The target is a bacterial putative restriction endonuclease domain-containing protein.

Target sequence: MRWSEVLQDKSLRELPYKIELNEYGKIVMTPASNRHGYLQSKISYMLRQNVPDGEVISECAIDTEKGVKVADVAWCSDKFMTAHGFETPYSEAPEVCVEILSPSNSHQEMKDKMALYFQRGAKEVWLVSERGEVRYFDSQGERERSLLDFRIIL

Starting minibinder: NEDEELGFRFISLEYEVDEENERLIVDISFRFDDGSIISFVFINPDKGSVADIVEEGFELLRRIARDRAQ

All structures and binding changes here are computed predictions, not lab measurements.

Is Val41→Ile/Glu56→Arg/Asp67→Ala an upgrade over the starting binder? No, it's a large predicted downgrade. Originally, binder Val41 pairs with a target strand, Glu56 hydrogen-bonds to target Tyr17, and Asp67 to target Ser11. The mutant cannot be placed reliably, so its contacts are unknown and no single mutation takes the blame.

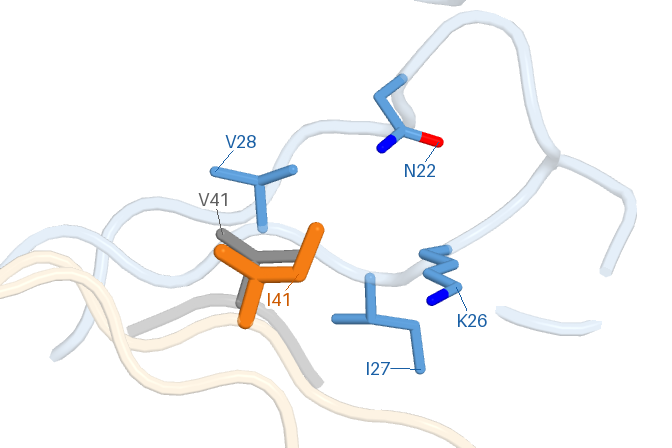
Val41→Ile beside target Lys26, Ile27 and Val28, with the old side chain gray, the new one orange and target residues blue. Only one of the repeated predictions is pictured each time, with dashes for its possible hydrogen bonds; the text goes by what most predictions agree on, which may be fewer bonds.

Would Phe32→Tyr/Val41→Ile/Asn44→Glu count as affinity-maturing? Yes, predicted affinity improves, and this mutant becomes the incumbent. Where Asn44 only grazed target Pro31, the longer Glu44 lies against target Tyr17 and hydrogen-bonds to it, taking over from binder Glu56. That may explain the gain, since Ile41 keeps valine's contacts and position 32 stays off the interface.

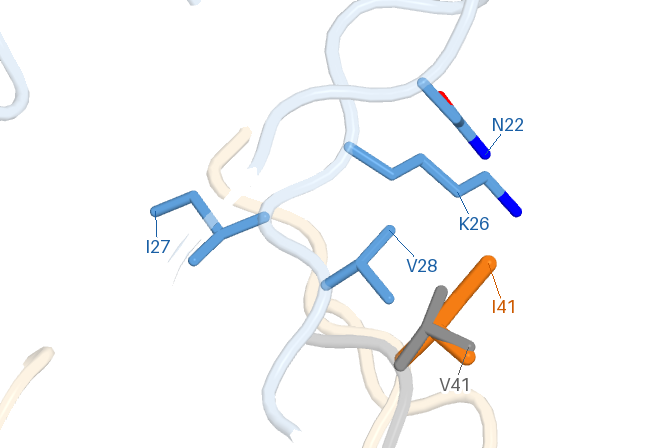
Val41→Ile with target Asn22, Lys26, Ile27 and Val28.

Gain, loss or no change from Glu5→Ala/Asp46→Arg/Asp67→Ala? A large predicted loss. Binder positions 5 and 46 make no lasting contact, and Ala67 rests on target Ser11, which aspartate only brushed. Elsewhere, binder Ser39 loses its backbone hydrogen bond to target Ile27, suggesting that the strand pairing frays.

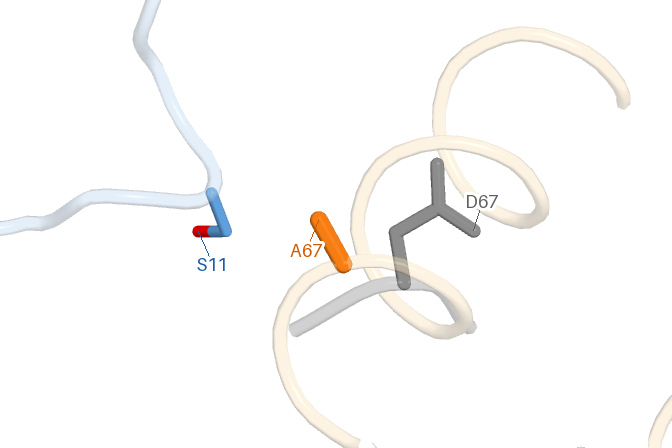
Asp67→Ala near target Ser11, with the old binder overlaid on the new pose.

Relative to the incumbent, would Glu14→Thr/Glu16→Arg be expected to raise or lower binding? Neither; predicted binding is about the same. Both positions lie on the binder's first strand and engage the target neither before nor after. The incumbent stays.

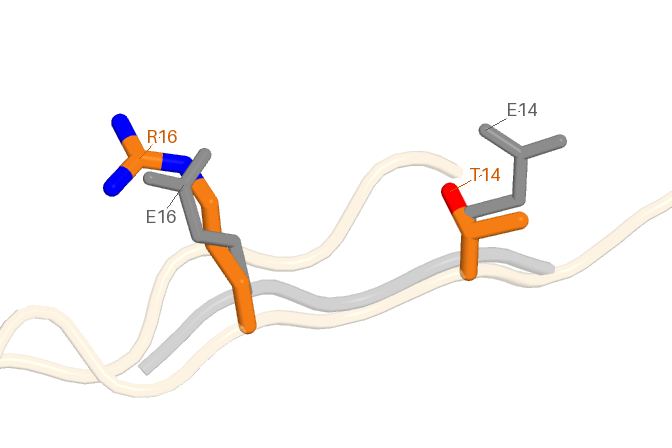
Glu14→Thr/Glu16→Arg, with no target residue close enough to draw.

True or false: Ile38→Asn/Ile43→Val/Glu44→Tyr/Ile64→Val would boost predicted affinity? False; it falls sharply. Asn38 gives up isoleucine's packing on target Ile27, Val43 no longer reaches target Thr30, and Val64 trades target Leu12 for Ser11. Tyr44 still hydrogen-bonds to target Tyr17, but binder Arg68 loses its salt bridge to target Glu5. Thinner hydrophobic packing is a plausible cause.

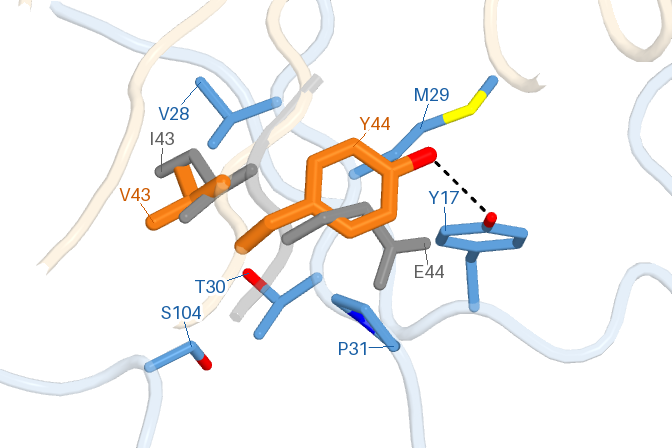
Ile43→Val/Glu44→Tyr among target Tyr17, Met29, Thr30 and Pro31.

Is Glu5→Ala/Glu14→Thr/Val26→Ile/Ser49→Pro an upgrade over the incumbent? Yes, it's a predicted upgrade, and all four mutations carry forward. None of these binder positions has a persistent target contact in either form, so contacts don't explain it. Proline might stiffen its loop, or isoleucine fill out the fold.

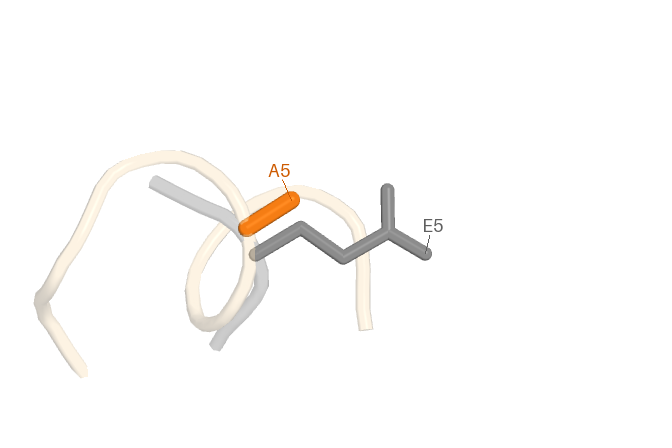
Binder Glu5→Ala, with no target residue in drawing range.

Would Asn21→Ile/Arg23→Ala/Ile43→Leu/Arg68→Lys mature affinity? No, it severely erodes predicted affinity, leaving no dependable binding pose. In the incumbent, Asn21 touches target Ser106, Ile43 meets target Thr30, and Arg23 hydrogen-bonds to the backbone of target Ser104 while pairing with target Glu109. Arg68 forms salt bridges to target Glu5 and Asp9. Alanine cannot replace Arg23's polar interactions, which may contribute.

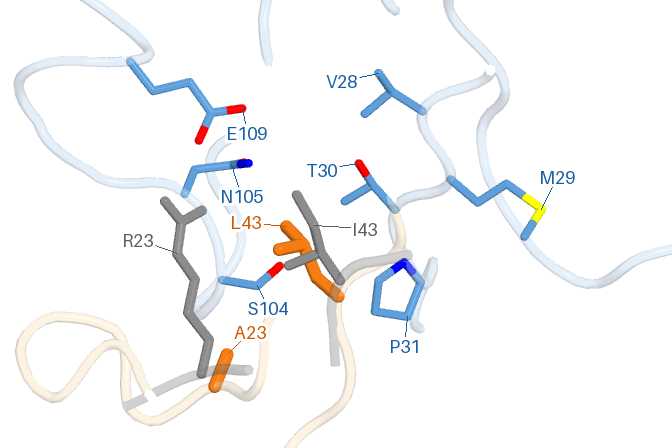
Ile43→Leu/Arg23→Ala near target Met29, Thr30, Ser104 and Glu109.

Gain, loss or no change from Glu2→Asp/Glu56→Arg/Asp67→Ala? A heavy loss in modelled binding. Binder positions 2 and 56 sit off the interface, and position 67 touches target Ser11 either way. Yet binder Ser39 again loses its backbone bond to target Ile27. Every mutant carrying Ala67 has fared badly, which casts suspicion on it without isolating it.

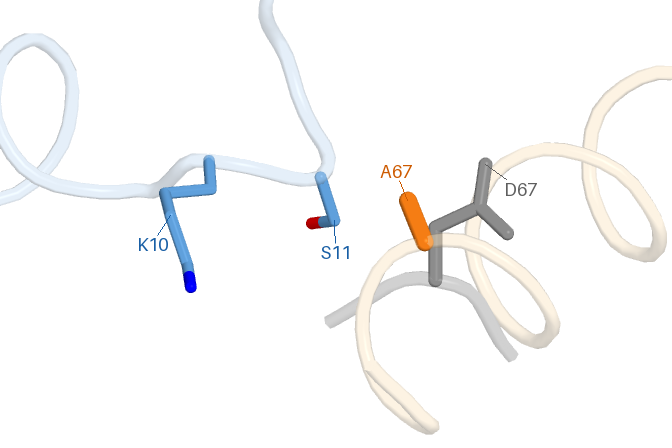
Asp67→Ala beside target Lys10 and Ser11, with the old binder superimposed on the new pose.

Would Glu2→Asp/Leu13→Asn/Leu61→Ala be expected to raise or lower binding? Lower it, most likely by a lot. Leu61 reaches from the binder's second helix to target Met29, a contact the short alanine loses, and binder Ile38 lets go of target Met1 and Ile27. Positions 2 and 13 stay clear of the target, though a polar Asn13 could unsettle the fold.

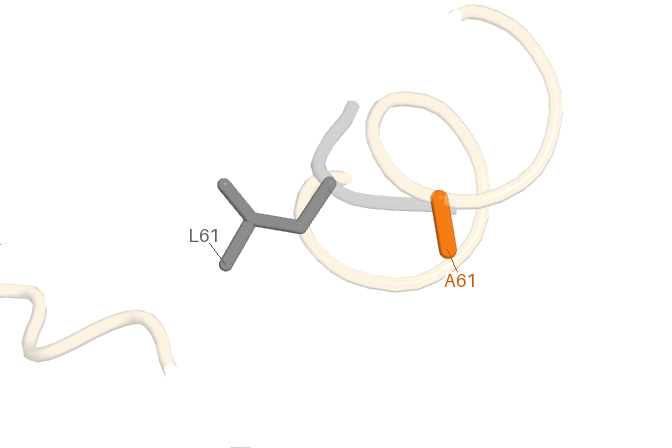
Leu61→Ala, with the old binder overlaid on the new pose and no target residue near enough to show.

True or false: Asp27→Glu/Phe42→Met would boost affinity? True, predicted affinity goes up, making this the new incumbent. Binder Glu27 keeps the salt bridge to target Lys26 and, being longer, also lies against it. Met42 touches target Tyr17 and Met29 as phenylalanine did, perhaps fitting better because it is flexible. Binder Ile64 gains target Leu15, while binder Phe40 leaves target Met29.

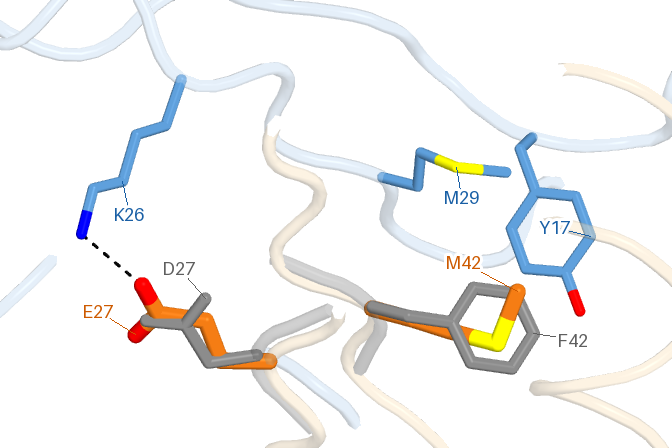
Phe42→Met/Asp27→Glu with target Tyr17, Lys26 and Met29.

Is Glu27→Met/Ile38→Val/Ile43→Asp/Leu61→Val an upgrade? No, it's a steep predicted downgrade, with no trustworthy pose. Methionine cannot form the salt bridge to target Lys26, and the valines shorten side chains that reached target Met1, Ile27 and Met29. Asp43 puts a charged, poor strand former where isoleucine paired with target Met29. Any of these could hurt.

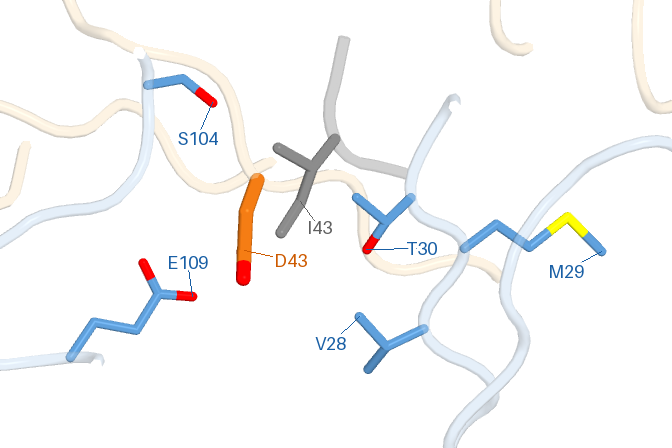
Ile43→Asp near target Val28, Met29 and Thr30.

Would Leu13→Asn/Met42→Phe be considered affinity-maturing? No, computed affinity erodes badly. Phe42 still meets target Tyr17 and Met29, but binder Glu44 stops packing against that tyrosine, and binder Ile38 loses target Ile27. The rigid ring may shift the interface, or Asn13, still away from the target, may disturb the fold.

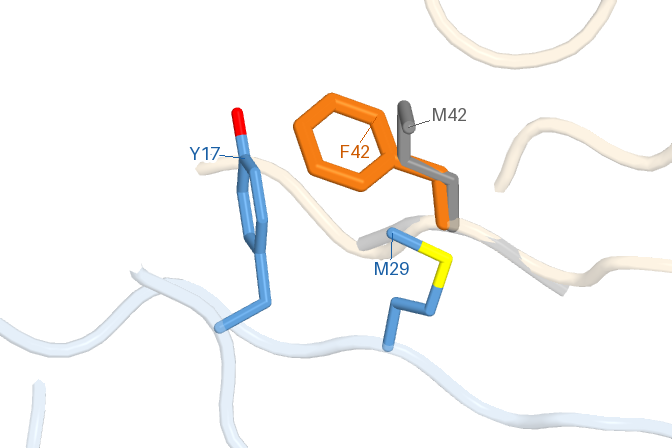
Met42→Phe beside target Tyr17 and Met29.

Gain, loss or no change from Ser12→Val/Glu22→Asp/Met42→Phe? A predicted loss, though a less severe one. Binder positions 12 and 22 have no stable target partners, and Phe42 keeps methionine's. Binder Phe40 regains target Met29 and binder Ile64 loses target Leu15, undoing the shifts that accompanied Met42. This hints that methionine seats the binder better.

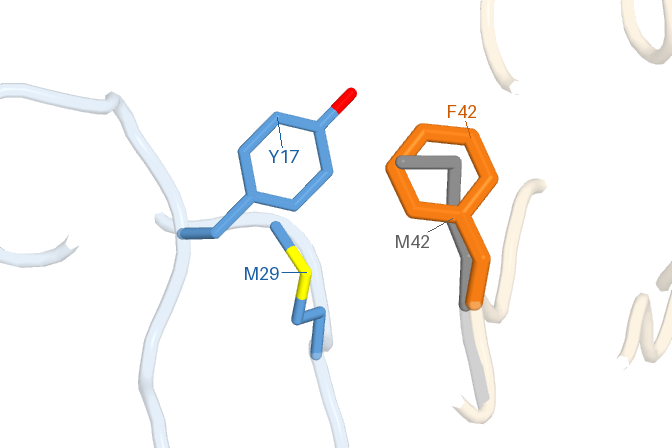
Met42→Phe with target Tyr17 and Met29.

Relative to the incumbent, would Phe10→Leu/Glu56→Arg/Glu59→Leu raise or lower predicted binding? Neither; it stays about level, and the incumbent stands. None of the three holds a target contact before or after, although binder Leu60 picks up target Tyr17. Arg56 is tolerated here, suggesting that its companions mattered more in the earlier losses.

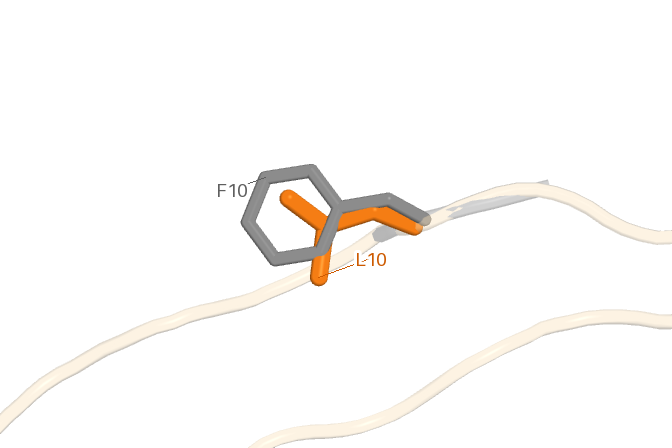
Phe10→Leu, with no target residue close enough to appear.

True or false: Glu27→Leu/Ile43→Leu/Glu44→Leu/Leu60→Met would boost affinity? False; predicted affinity drops steeply. Leu27 and Leu44 still touch target Lys26 and Tyr17, respectively, but the salt bridge and hydrogen bond are gone. Leu43 adds target Val28, and Met60 moves from target Leu15 to Tyr17. Greasy contact seems a poor substitute for those polar pairings.

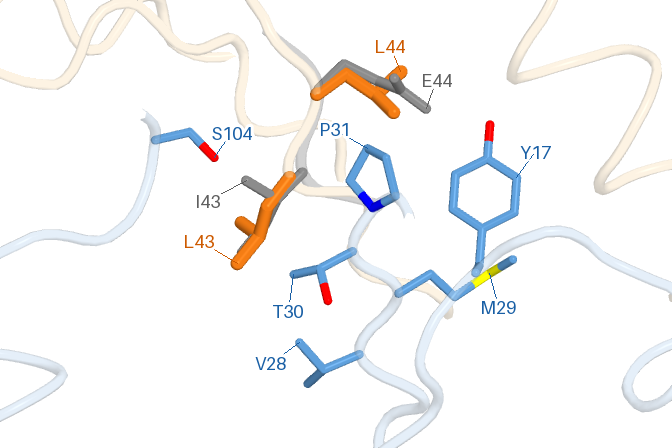
Ile43→Leu/Glu44→Leu among target Tyr17, Val28, Thr30 and Pro31.

Is Met42→Phe/Lys47→Ile/Glu59→Leu an upgrade over the incumbent? No, it's a major predicted downgrade. Phe42 keeps target Tyr17 but loses target Met29, and binder Glu44 parts from the tyrosine entirely. With positions 47 and 59 off the interface, phenylalanine is again the likeliest suspect.

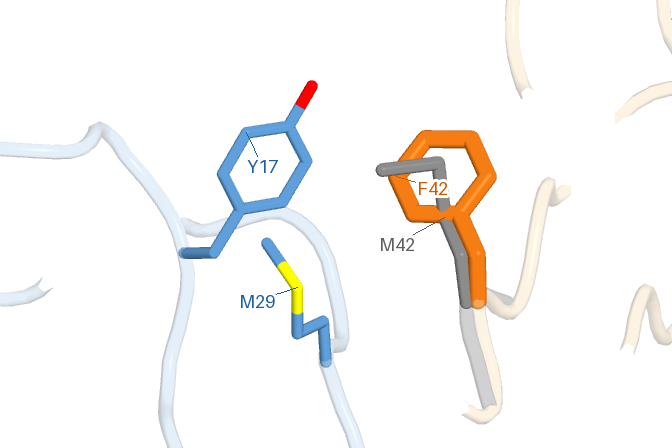
Met42→Phe near target Tyr17 and Met29.

Would Asn21→His/Arg23→Asn/Phe40→Ile/Ile43→Thr mature affinity? No, predicted affinity erodes sharply, and the binder's placement becomes uncertain. Asn23 lacks the reach and charge that tied arginine to target Ser104 and Glu109. The other mutations alter residues that met target Ser106, Ile27 and Thr30, so the damage may be shared.

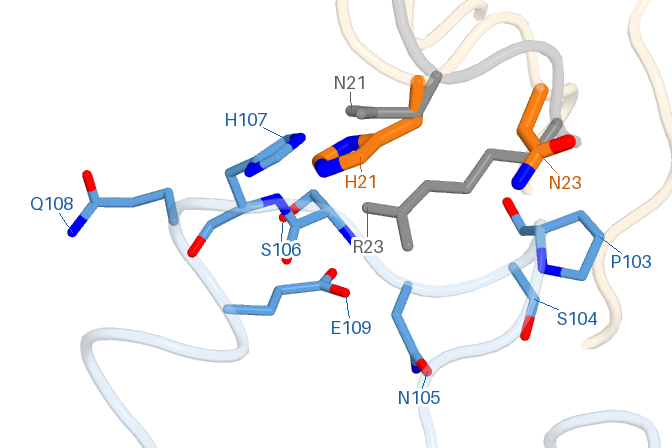
Asn21→His/Arg23→Asn near target Ser104, Ser106 and Glu109, with the mutant overlaid on the incumbent's pose.

Gain, loss or no change from Ser12→Lys/Asn21→Asp/Glu44→Val/Leu61→Ala? A large computed loss. Asp21 still touches target Ser106, but binder Lys12 brings a like charge close to target Lys26. Val44 exchanges the hydrogen bond to target Tyr17 for contact with target Pro31, and Ala61 falls short of target Met29. Repulsion and lost contacts plausibly add up.

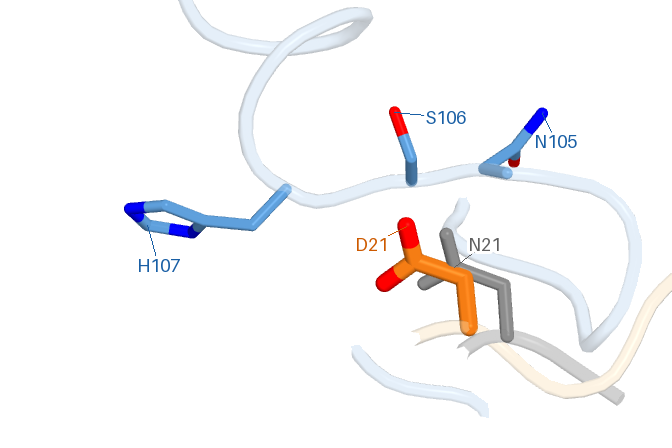
Asn21→Asp beside target Asn105, Ser106 and His107.

The best design is therefore the incumbent, carrying Glu5→Ala/Glu14→Thr/Val26→Ile/Asp27→Glu/Phe32→Tyr/Val41→Ile/Phe42→Met/Asn44→Glu/Ser49→Pro. It is predicted to bind far better than the starting binder, with a confidently modelled interface.

Final sequence: NEDEALGFRFISLTYEVDEENERLIIEISFRYDDGSIISFIMIEPDKGPVADIVEEGFELLRRIARDRAQ

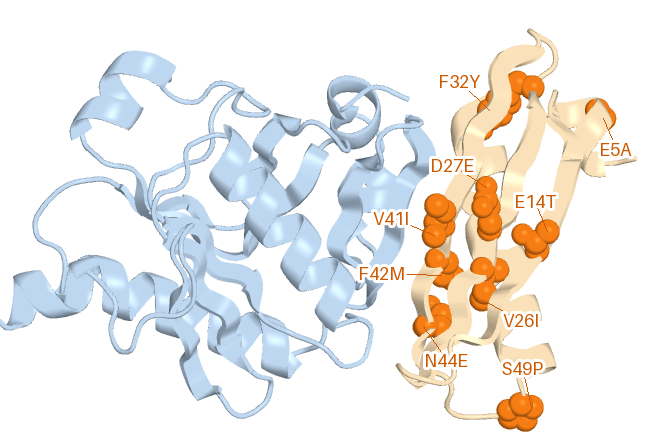
The final complex, with the target pale blue, the binder pale orange and side chains that differ from the start as orange spheres.

The predictions favor a binder that pairs a strand with the target's, joining the backbones of binder Ser39, Ile41 and Ile43 to target Ile27 and Met29. Hydrophobic side chains surround this pairing: Ile38 and Phe40 on target Ile27, Ile43 on target Thr30, Leu61 on target Met29, and Leu60 and Ile64 on target Leu15. At binder position 42, against target Tyr17 and Met29, flexible methionine appears preferable to phenylalanine.

Around that core, they favor long polar side chains with matching partners: Glu27 for target Lys26, Glu44 for target Tyr17, Arg23 for target Ser104 and Glu109, and Arg68 for target Glu5. Because the mutations came in groups, each preference is an inference. Still, the predictions argue against making those polar residues hydrophobic, shrinking Ile38 or Leu61, replacing Ile43, or adding positive charge near target Lys26. Binder Leu13→Asn and Asp67→Ala also look best avoided, even though their own contacts do little to explain why.